User: What surface of the acetylase RimI does this minibinder cover?

Target: MAVEIERAKPADAGEVLTLQRAAFLSEAQRYDNPHLPMLTETLDEIAAVIAGPNTVLVARTPQRRLVAMGRGRIDDHQTCHIARLGVAPDLRGQGLGWRMLAAVEEAHPTARRFELFTGAKSYDNIRLYERNGYTIFDRHELQRGPGLVYLAKPAVR

Starting binder: SREEFERLIAAMAPFFDVDDMLLMRSALRDDDPEDRARKIAIIEKKLRKLVERASNEKVLDQFEEVIELFYKVFPENQEVKDELLELLRQKR

Co-folded model of the target and the binder:
């Protein structure tokens, strides 16, 4: 599928909000959690993220529909934290997820390591990351909530 | 302790962003009391919003766990802890 991946602009905030809500509904249902930050983030908060230190990437079709997103935030130990990897529900299973992941990684050439986390029952997400060179390095069991897995990939550079 | 902080991060992850986690890691290592207090206050405001918006009993238990762990790691504002726990009790 042909898409153009680019940095989000301030004007993209509304479409990012809409995509984010649609892309992450299935995780909210999986964990029975309507309070996931990707569902509760407001328009103003998304605009602030686009204007802030996160690298926010979006993918658009030739018709300019915003269909995928991802965020990266590099820390002071040269670890890039990846979050908000989302694909429009009608376009899943076409390789957009790993293309966004690769694009976010490529946007952080000084990173020595990439990290992310996901719910322990998000098996499709875990499979995607493992196929793309990520390895689980930590797990957290929660007393009153879903468990989490943390995955990391060393930078090749 | 490092173990307690990692338990806190895991408990918070369903409700908070990676930026919040990085802010808390920064606060844990901050030697400037005013800067540390500012970072803690940012997270406390988000905790209050979560508690105020809570709408089902399952998440109330999860929020209680987050509050308990947060104030074990950052014990500065026990009055705020008591306020948050009381607000949770009122919603049950």
């Amino acid at each position: 599928m042909a898409v153009e991946i680019e940095r989000a602009k301030p004007a993209d905030a509304g479409e990012v909000l809409t995509l984010q809500r649609a892309a992450f509904l299935s995780e909210a249902q999986r964990y029975d959690n309507p309070h996931l930050p990707m569902l509760t983030e407001t328009l103003d908060e998304i605009a602030a993220v686009i204007a802030g230190p996160n690298t926010v990437l979006v993918a658009r079709t030739p018709q300019r529909r915003l269909v995928a997103m991802g965020r990266g935030r590099i820390d002071d130990h040269q670890t890039c934290h990846i979050a908000r990897l989302g694909v429009a529900p009608d376009l899943r299973g076409q390789g957009l997820g790993w293309r966004m992941l690769a694009a976010v990684e490529e946007a952080h050439p000084t990173a020595r390591r990439f990290e992310l986390f996901t719910g322990a029952k998000s098996y499709d997400n875990i499979r995607l990351y493992e196929r793309n060179g990520y390895t689980i390095f930590d797990r957290h069991e929660l007393q009153r909530g879903p468990g989490l897995v943390y995955l990391a990939k060393p930078a090749v550079r | 302790s490092r173990e307690e902080f990692e338990r806190l991060i895991a408990a918070m992850a369903p409700f908070f962003d990676v930026d919040d986690m990085l802010l808390m890691r920064s606060a844990l290592r901050d030697d400037d009391p005013e800067d540390r207090a500012r970072k803690i206050a940012i997270i406390e405001k988000k905790l209050r919003k979560l508690v105020e918006r809570a709408s089902n009993e399952k998440v109330l238990d999860q929020f209680e766990e987050v509050i308990e762990l947060f104030y074990k790691v950052f014990p500065e504002n026990q009055e705020v802890k008591d306020e948050l726990l009381e607000l949770l009790r009122q919603k049950r």

Advisor: It covers a sheet face bearing the target's Arg73, His81 and Phe117, and loops around Asn33 and Arg144. Structures and effects on binding are all computational calls, not measurements. Replaced residues are always the binder's, and their contact partners the target's.

User: Phe16 grazes Pro37, and Leu22 rests on Arg73 and His81. Does F16Q+L22W improve affinity?

Advisor: No, predicted affinity drops sharply. The binder has no reliable placement, so new contacts are unknown. Tryptophan may be too bulky against the sheet.

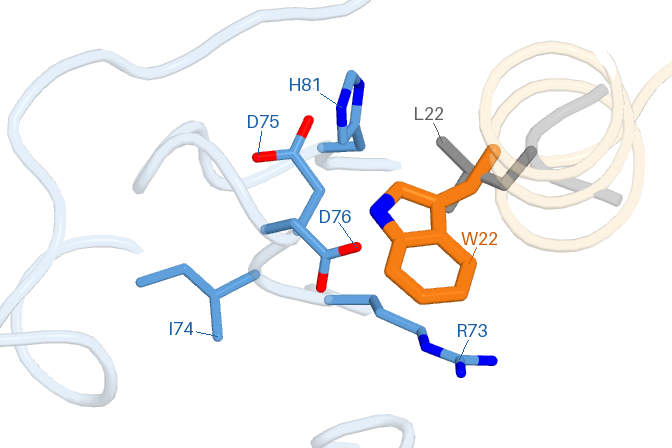
L22W near the target's Arg73 and His81, with old side chains gray, new ones orange and target residues blue. The close-ups each come from a single predicted structure, whose polar contacts are dashed; some don't hold up in repeat predictions, and the text doesn't count them.

User: Gln62 lies against Arg144 and Gly145, while Glu65 brushes Gln143 and Arg144. Does Q62N+E65Q outperform the starting design?

Advisor: No, predicted performance is on par. Asn62 and Gln65 hydrogen-bond to the backbone of the target's Arg144 and Gln143, respectively, suggesting this loop tolerates modest polar replacements.

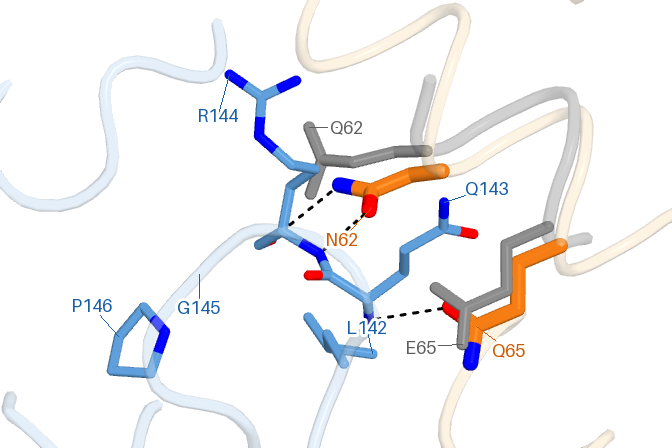
Q62N+E65Q beside the target's Gln143, Arg144 and Gly145.

User: Pro14 makes a backbone hydrogen bond to Asn33, and Val59 meets His35. If I introduce P14W+V59I, does binding go down?

Advisor: No, predicted binding goes up, making this the current lead. Trp14, in the first helix, nestles among the target's Tyr31, Leu36, Gly119, Pro146 and Leu148 and hydrogen-bonds to Pro146's backbone. Ile59 adds contact with Asn33. Filling that largely nonpolar pocket probably helps, though neither replacement is tested alone.

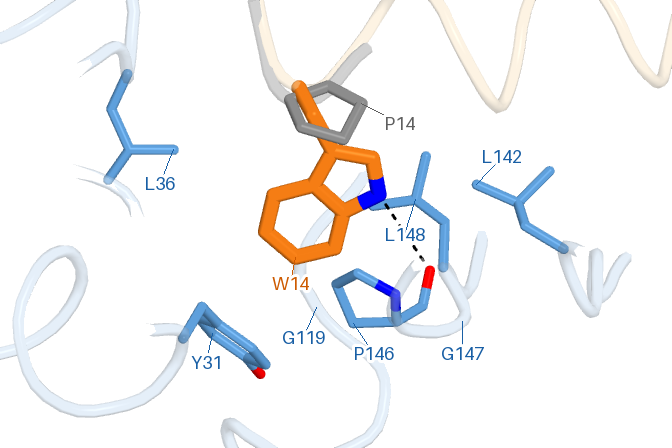
P14W among the target's Tyr31, Leu36, Pro146 and Leu148.

User: Arg7 skims Leu142, while Asp19 hydrogen-bonds to Asn54 and forms a salt bridge with Arg73. Does R7F+D19E at least match the current lead?

Advisor: No, it is predicted to fall short. Glu19 keeps both interactions, and Phe7 hardly engages. Binder Asp17 loses a recently gained salt bridge to the target's Arg71, but the contacts offer no clear explanation.

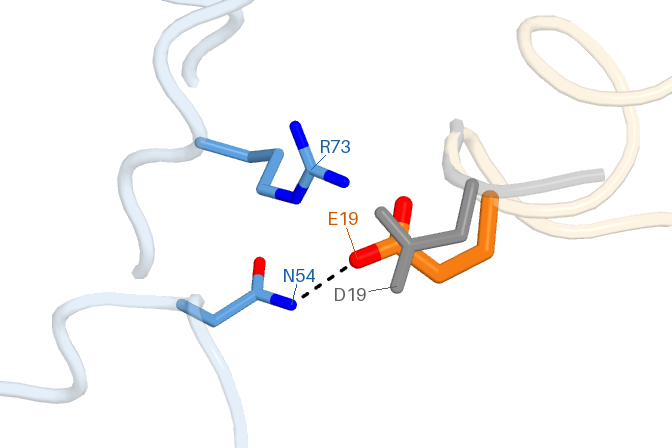
D19E with the target's Asn54 and Arg73.

User: Ala13 sits on Phe117, and Trp14 fills its pocket. Does A13S+W14Y improve affinity?

Advisor: No, computed affinity drops. Ser13 adds a hydrogen bond to the target's Tyr150, but Tyr14 loses Tyr31, Gly119 and the bond to Pro146. The smaller ring probably fills the pocket less well.

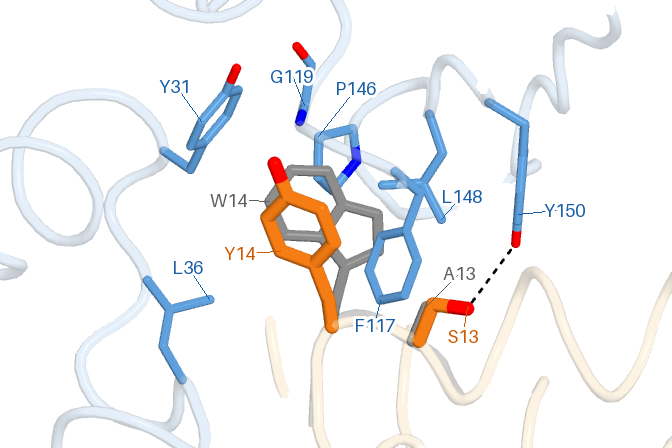
A13S+W14Y near the target's Tyr31, Phe117, Pro146 and Tyr150.

User: Met21 leans on Phe117, and Glu65 now bonds to the backbone of Gln143 and Arg144. Does M21F+E65Q beat the current lead?

Advisor: No, the two are predicted to be level. Phe21 keeps the Phe117 contact, while Gln65 rests on Arg144 without those bonds. They may therefore be dispensable here.

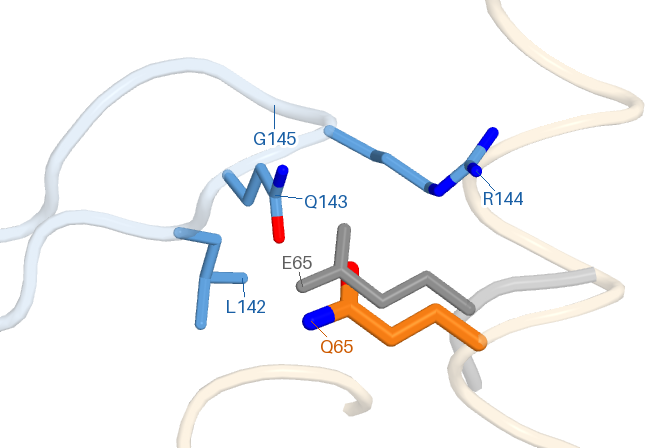
E65Q beside the target's Gln143 and Arg144.

User: Phe16 grazes Pro37, and Asn56 brushes Asp32 and Pro34. Does F16V+N56K lower binding?

Advisor: No, modelled binding rises, and this becomes the current lead. Both positions lie in binder loops. Val16 stays peripheral, while Lys56 pairs with the target's Asp32 and lies against Pro34. Binder Glu64 regains a salt bridge to Arg144, though Asp17 loses its bridges to Arg71 and Arg84. Lysine's complementary charge plausibly contributes.

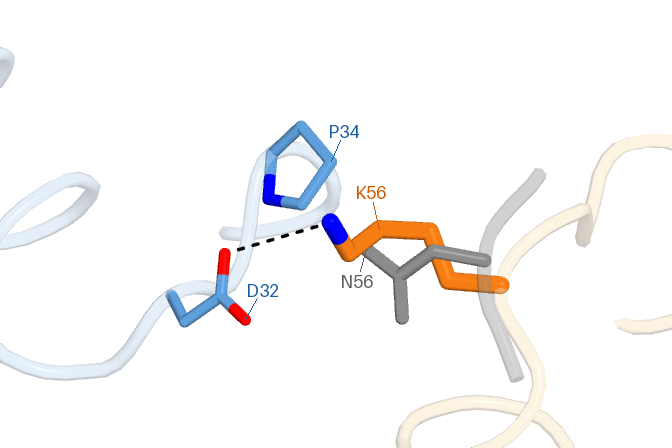
N56K with the target's Asp32 and Pro34.

User: Glu6 skims His140, and Asp61 contacts Arg144. I need something as good as the current lead. Does E6Q+D61Q clear that bar?

Advisor: No, it falls short in the predictions. Gln6 remains marginal, Gln61 hardly reaches Arg144, and binder Glu65 loses its hold on the target's Gln143. Removing negative charge beside an arginine may be the cost.

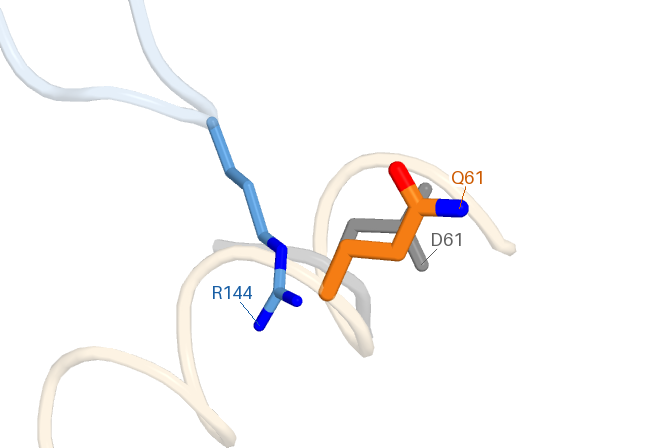
D61Q beside the target's Arg144.

User: Asp17 sits near the like-charged Glu41, and Glu65 bonds to the backbone from Gln143 to Gly145. Does D17E+E65W improve affinity?

Advisor: No, predicted affinity drops steeply. Glu17 bridges to the target's Arg71 and Arg84 but remains near Glu41. Trp65 touches Leu142 and bonds to Gln143, yet the backbone bonds disappear, along with binder Glu64's salt bridge. A bulky ring may disturb the fit against this loop.

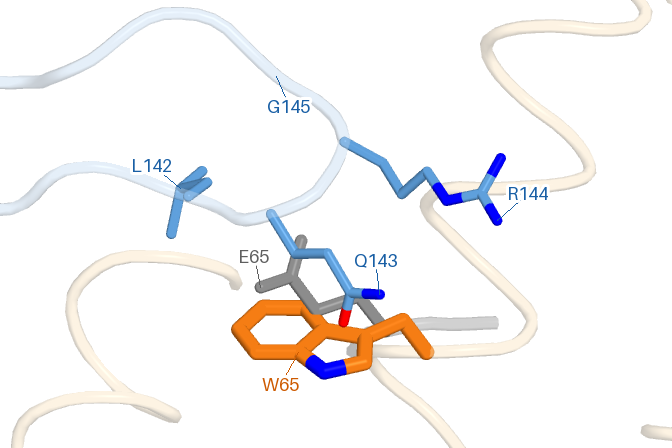
E65W against the target's Leu142 through Gly145.

User: Asp19 holds Asn54 and Arg73, while Leu22 covers Arg73, Asp75 and His81. Does D19Y+L22N outperform the current lead?

Advisor: No, it is predicted to underperform badly. Tyr19 only brushes Asn54, Asn22 only brushes Arg73, and binder Val18 leaves His81. The second helix apparently loses both its charge pairing and its nonpolar grip.

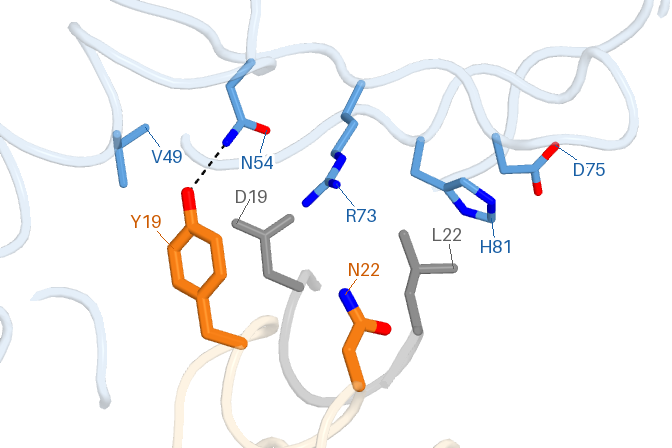
D19Y+L22N near the target's Asn54, Arg73 and His81.

User: Val18 rests on His81, and Ser55 grazes His35. With V18H+S55Y, does binding go down?

Advisor: Yes, predicted binding falls a long way. Tyr55 reaches the target's Pro34 and His35, and His18 keeps His81, but binder Leu22 loses it. The larger, polar histidine may crowd this patch.

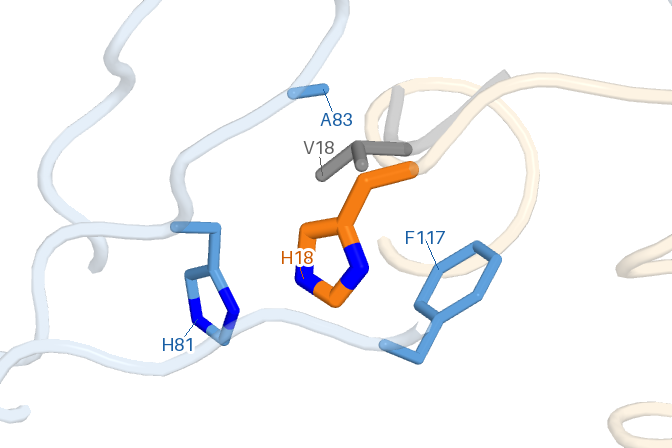
V18H near the target's His81, Ala83 and Phe117.

User: Glu65 grips the loop from Leu142 to Gly145, while Glu68 has no lasting contact. Does E65Y+E68F keep up with the current lead?

Advisor: No, it is computed to fall far short. Tyr65 scarcely meets Gln143, Phe68 finds no partner, and binder Glu64's salt bridge again disappears. Since glutamine was tolerated at 65, aromatic bulk seems a likelier problem than lost charge.

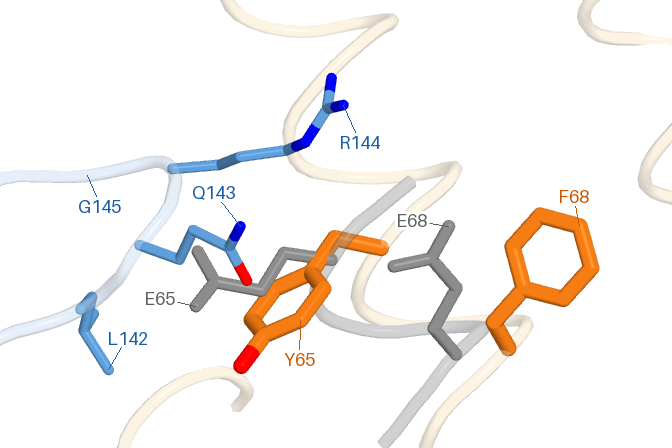
E65Y+E68F near the target's Leu142 through Gly145.

User: Met21 contacts Phe117, and Arg29 skims His77. Does M21F+R29S improve affinity?

Advisor: No, modelled affinity drops greatly. Phe21 stays on Phe117, Ser29 has no steady contact, and binder Leu22 slips off the target's His81. M21F was tolerated earlier, so R29S or the changed background may matter, but the contacts don't settle it.

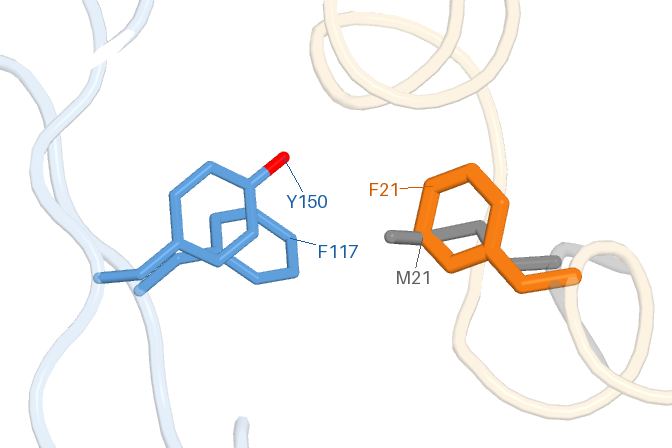
M21F by the target's Phe117 and Tyr150.

User: Ile9 grazes Tyr150, and Asp17 still sits near Glu41. Does I9L+D17S surpass the current lead?

Advisor: Yes, it is predicted to do better and becomes the current lead. Leu9 stays marginal, and Ser17 lightly touches the target's Glu41 and Arg84. Binder Ala10 and Ala13 gain contact with Leu148, and Val18 with Phe117. Relieving charge repulsion may let the helices settle closer.

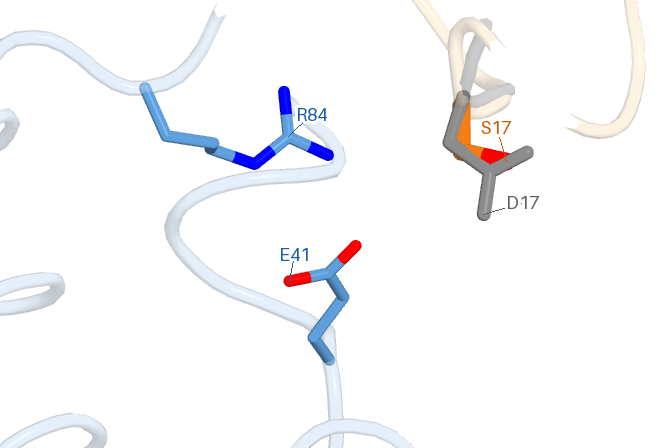
D17S with the target's Glu41 and Arg84.

User: Glu6 now lies near the like-charged Asp138, and Arg53 brushes His35. Does E6M+R53A weaken binding?

Advisor: No, expected binding holds steady. Met6 grazes the target's Asp138 and His140, and Ala53 grazes His35. Both positions seem too peripheral to matter much.

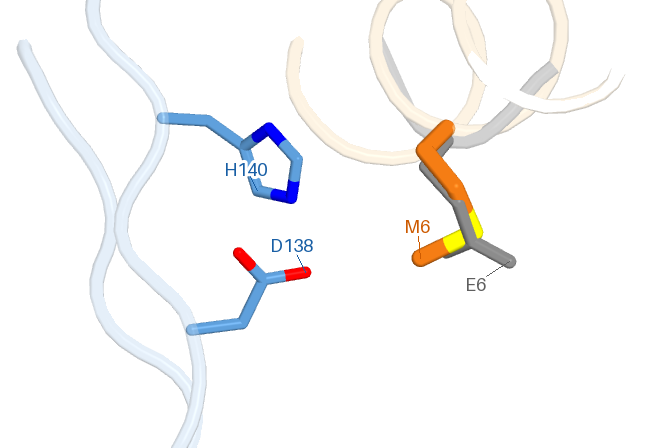
E6M near the target's Asp138 and His140.

User: Ala11 sits on Leu142, and Val16 skims Pro37. Is A11W+V16L at least as good as the current lead?

Advisor: No, it is predicted to fall short. Leu16 stays peripheral. Trp11 adds contact with the target's Arg144 and Gly145, but binder Trp14 loses its bond to Pro146 and Ala10 leaves Leu148. The extra bulk may displace neighbors.

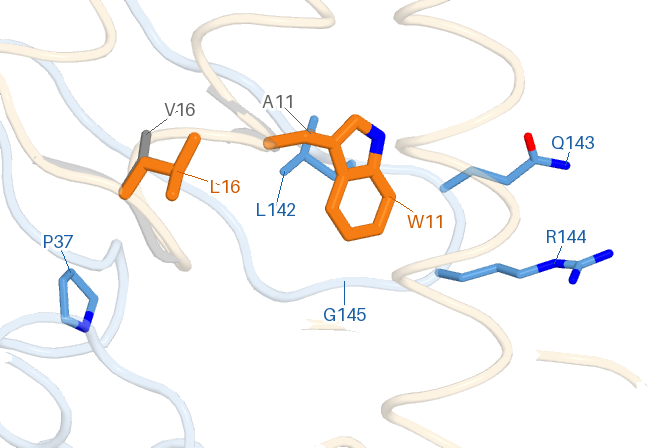
A11W+V16L near the target's Pro37, Leu142, Arg144 and Gly145.

User: Val16 grazes Pro37, and Ser17 brushes Glu41 and Arg84. Does V16L+S17D improve affinity?

Advisor: No, predicted affinity drops sharply. Asp17 again faces the target's Glu41, and the contacts gained by binder Ala10, Ala13 and Val18 vanish. That reversal supports the repulsion explanation, although Leu16, still only grazing Pro37, may share the blame.

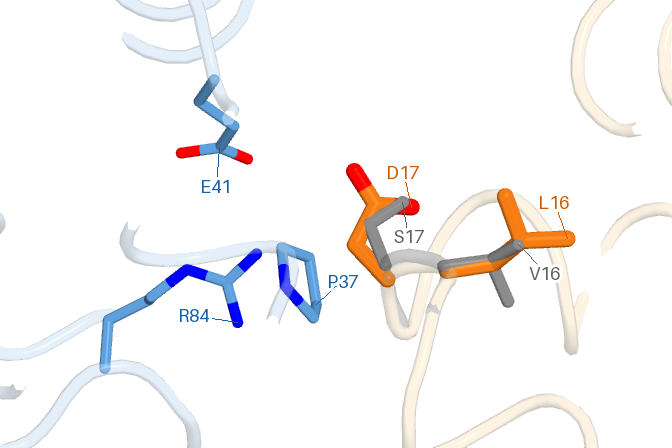
V16L+S17D near the target's Pro37, Glu41 and Arg84.

User: Which design comes out best, and what does this target want?

Advisor: The best carries I9L+P14W+F16V+D17S+N56K+V59I, with a confidently modelled interface and far better predicted binding than the start.

Final binder: SREEFERLLAAMAWFVSVDDMLLMRSALRDDDPEDRARKIAIIEKKLRKLVERASKEKILDQFEEVIELFYKVFPENQEVKDELLELLRQKR

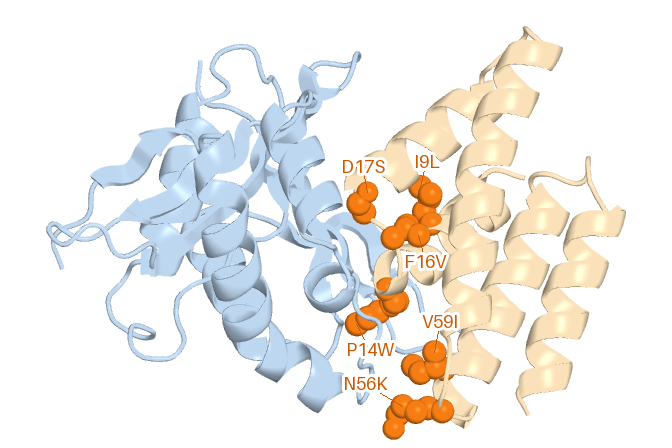
The final complex, with the target pale blue, the binder pale orange and changed side chains as orange spheres.

The predictions favor tryptophan at binder position 14, in the pocket by the target's Tyr31, Leu36 and Leu148, with alanines at 10, 11 and 13. On the sheet, they favor nonpolar Val18, Met21 and Leu22 across the target's Arg73, His81 and Phe117, with Asp19 pairing with Arg73. Binder Lys56 and Ile59 suit the target's loop from Asp32 to His35, while binder Asp61, Glu64 and Glu65 suit the loop around Arg144, with glutamine tolerated at 65.

They also favor small, neutral residues at binder positions 16 and 17, and avoiding an acid at 17, aromatic bulk at 11, 18, 19, 22 or 65, and a smaller ring at 14. Every replacement came paired with another, so these individual preferences remain inferences.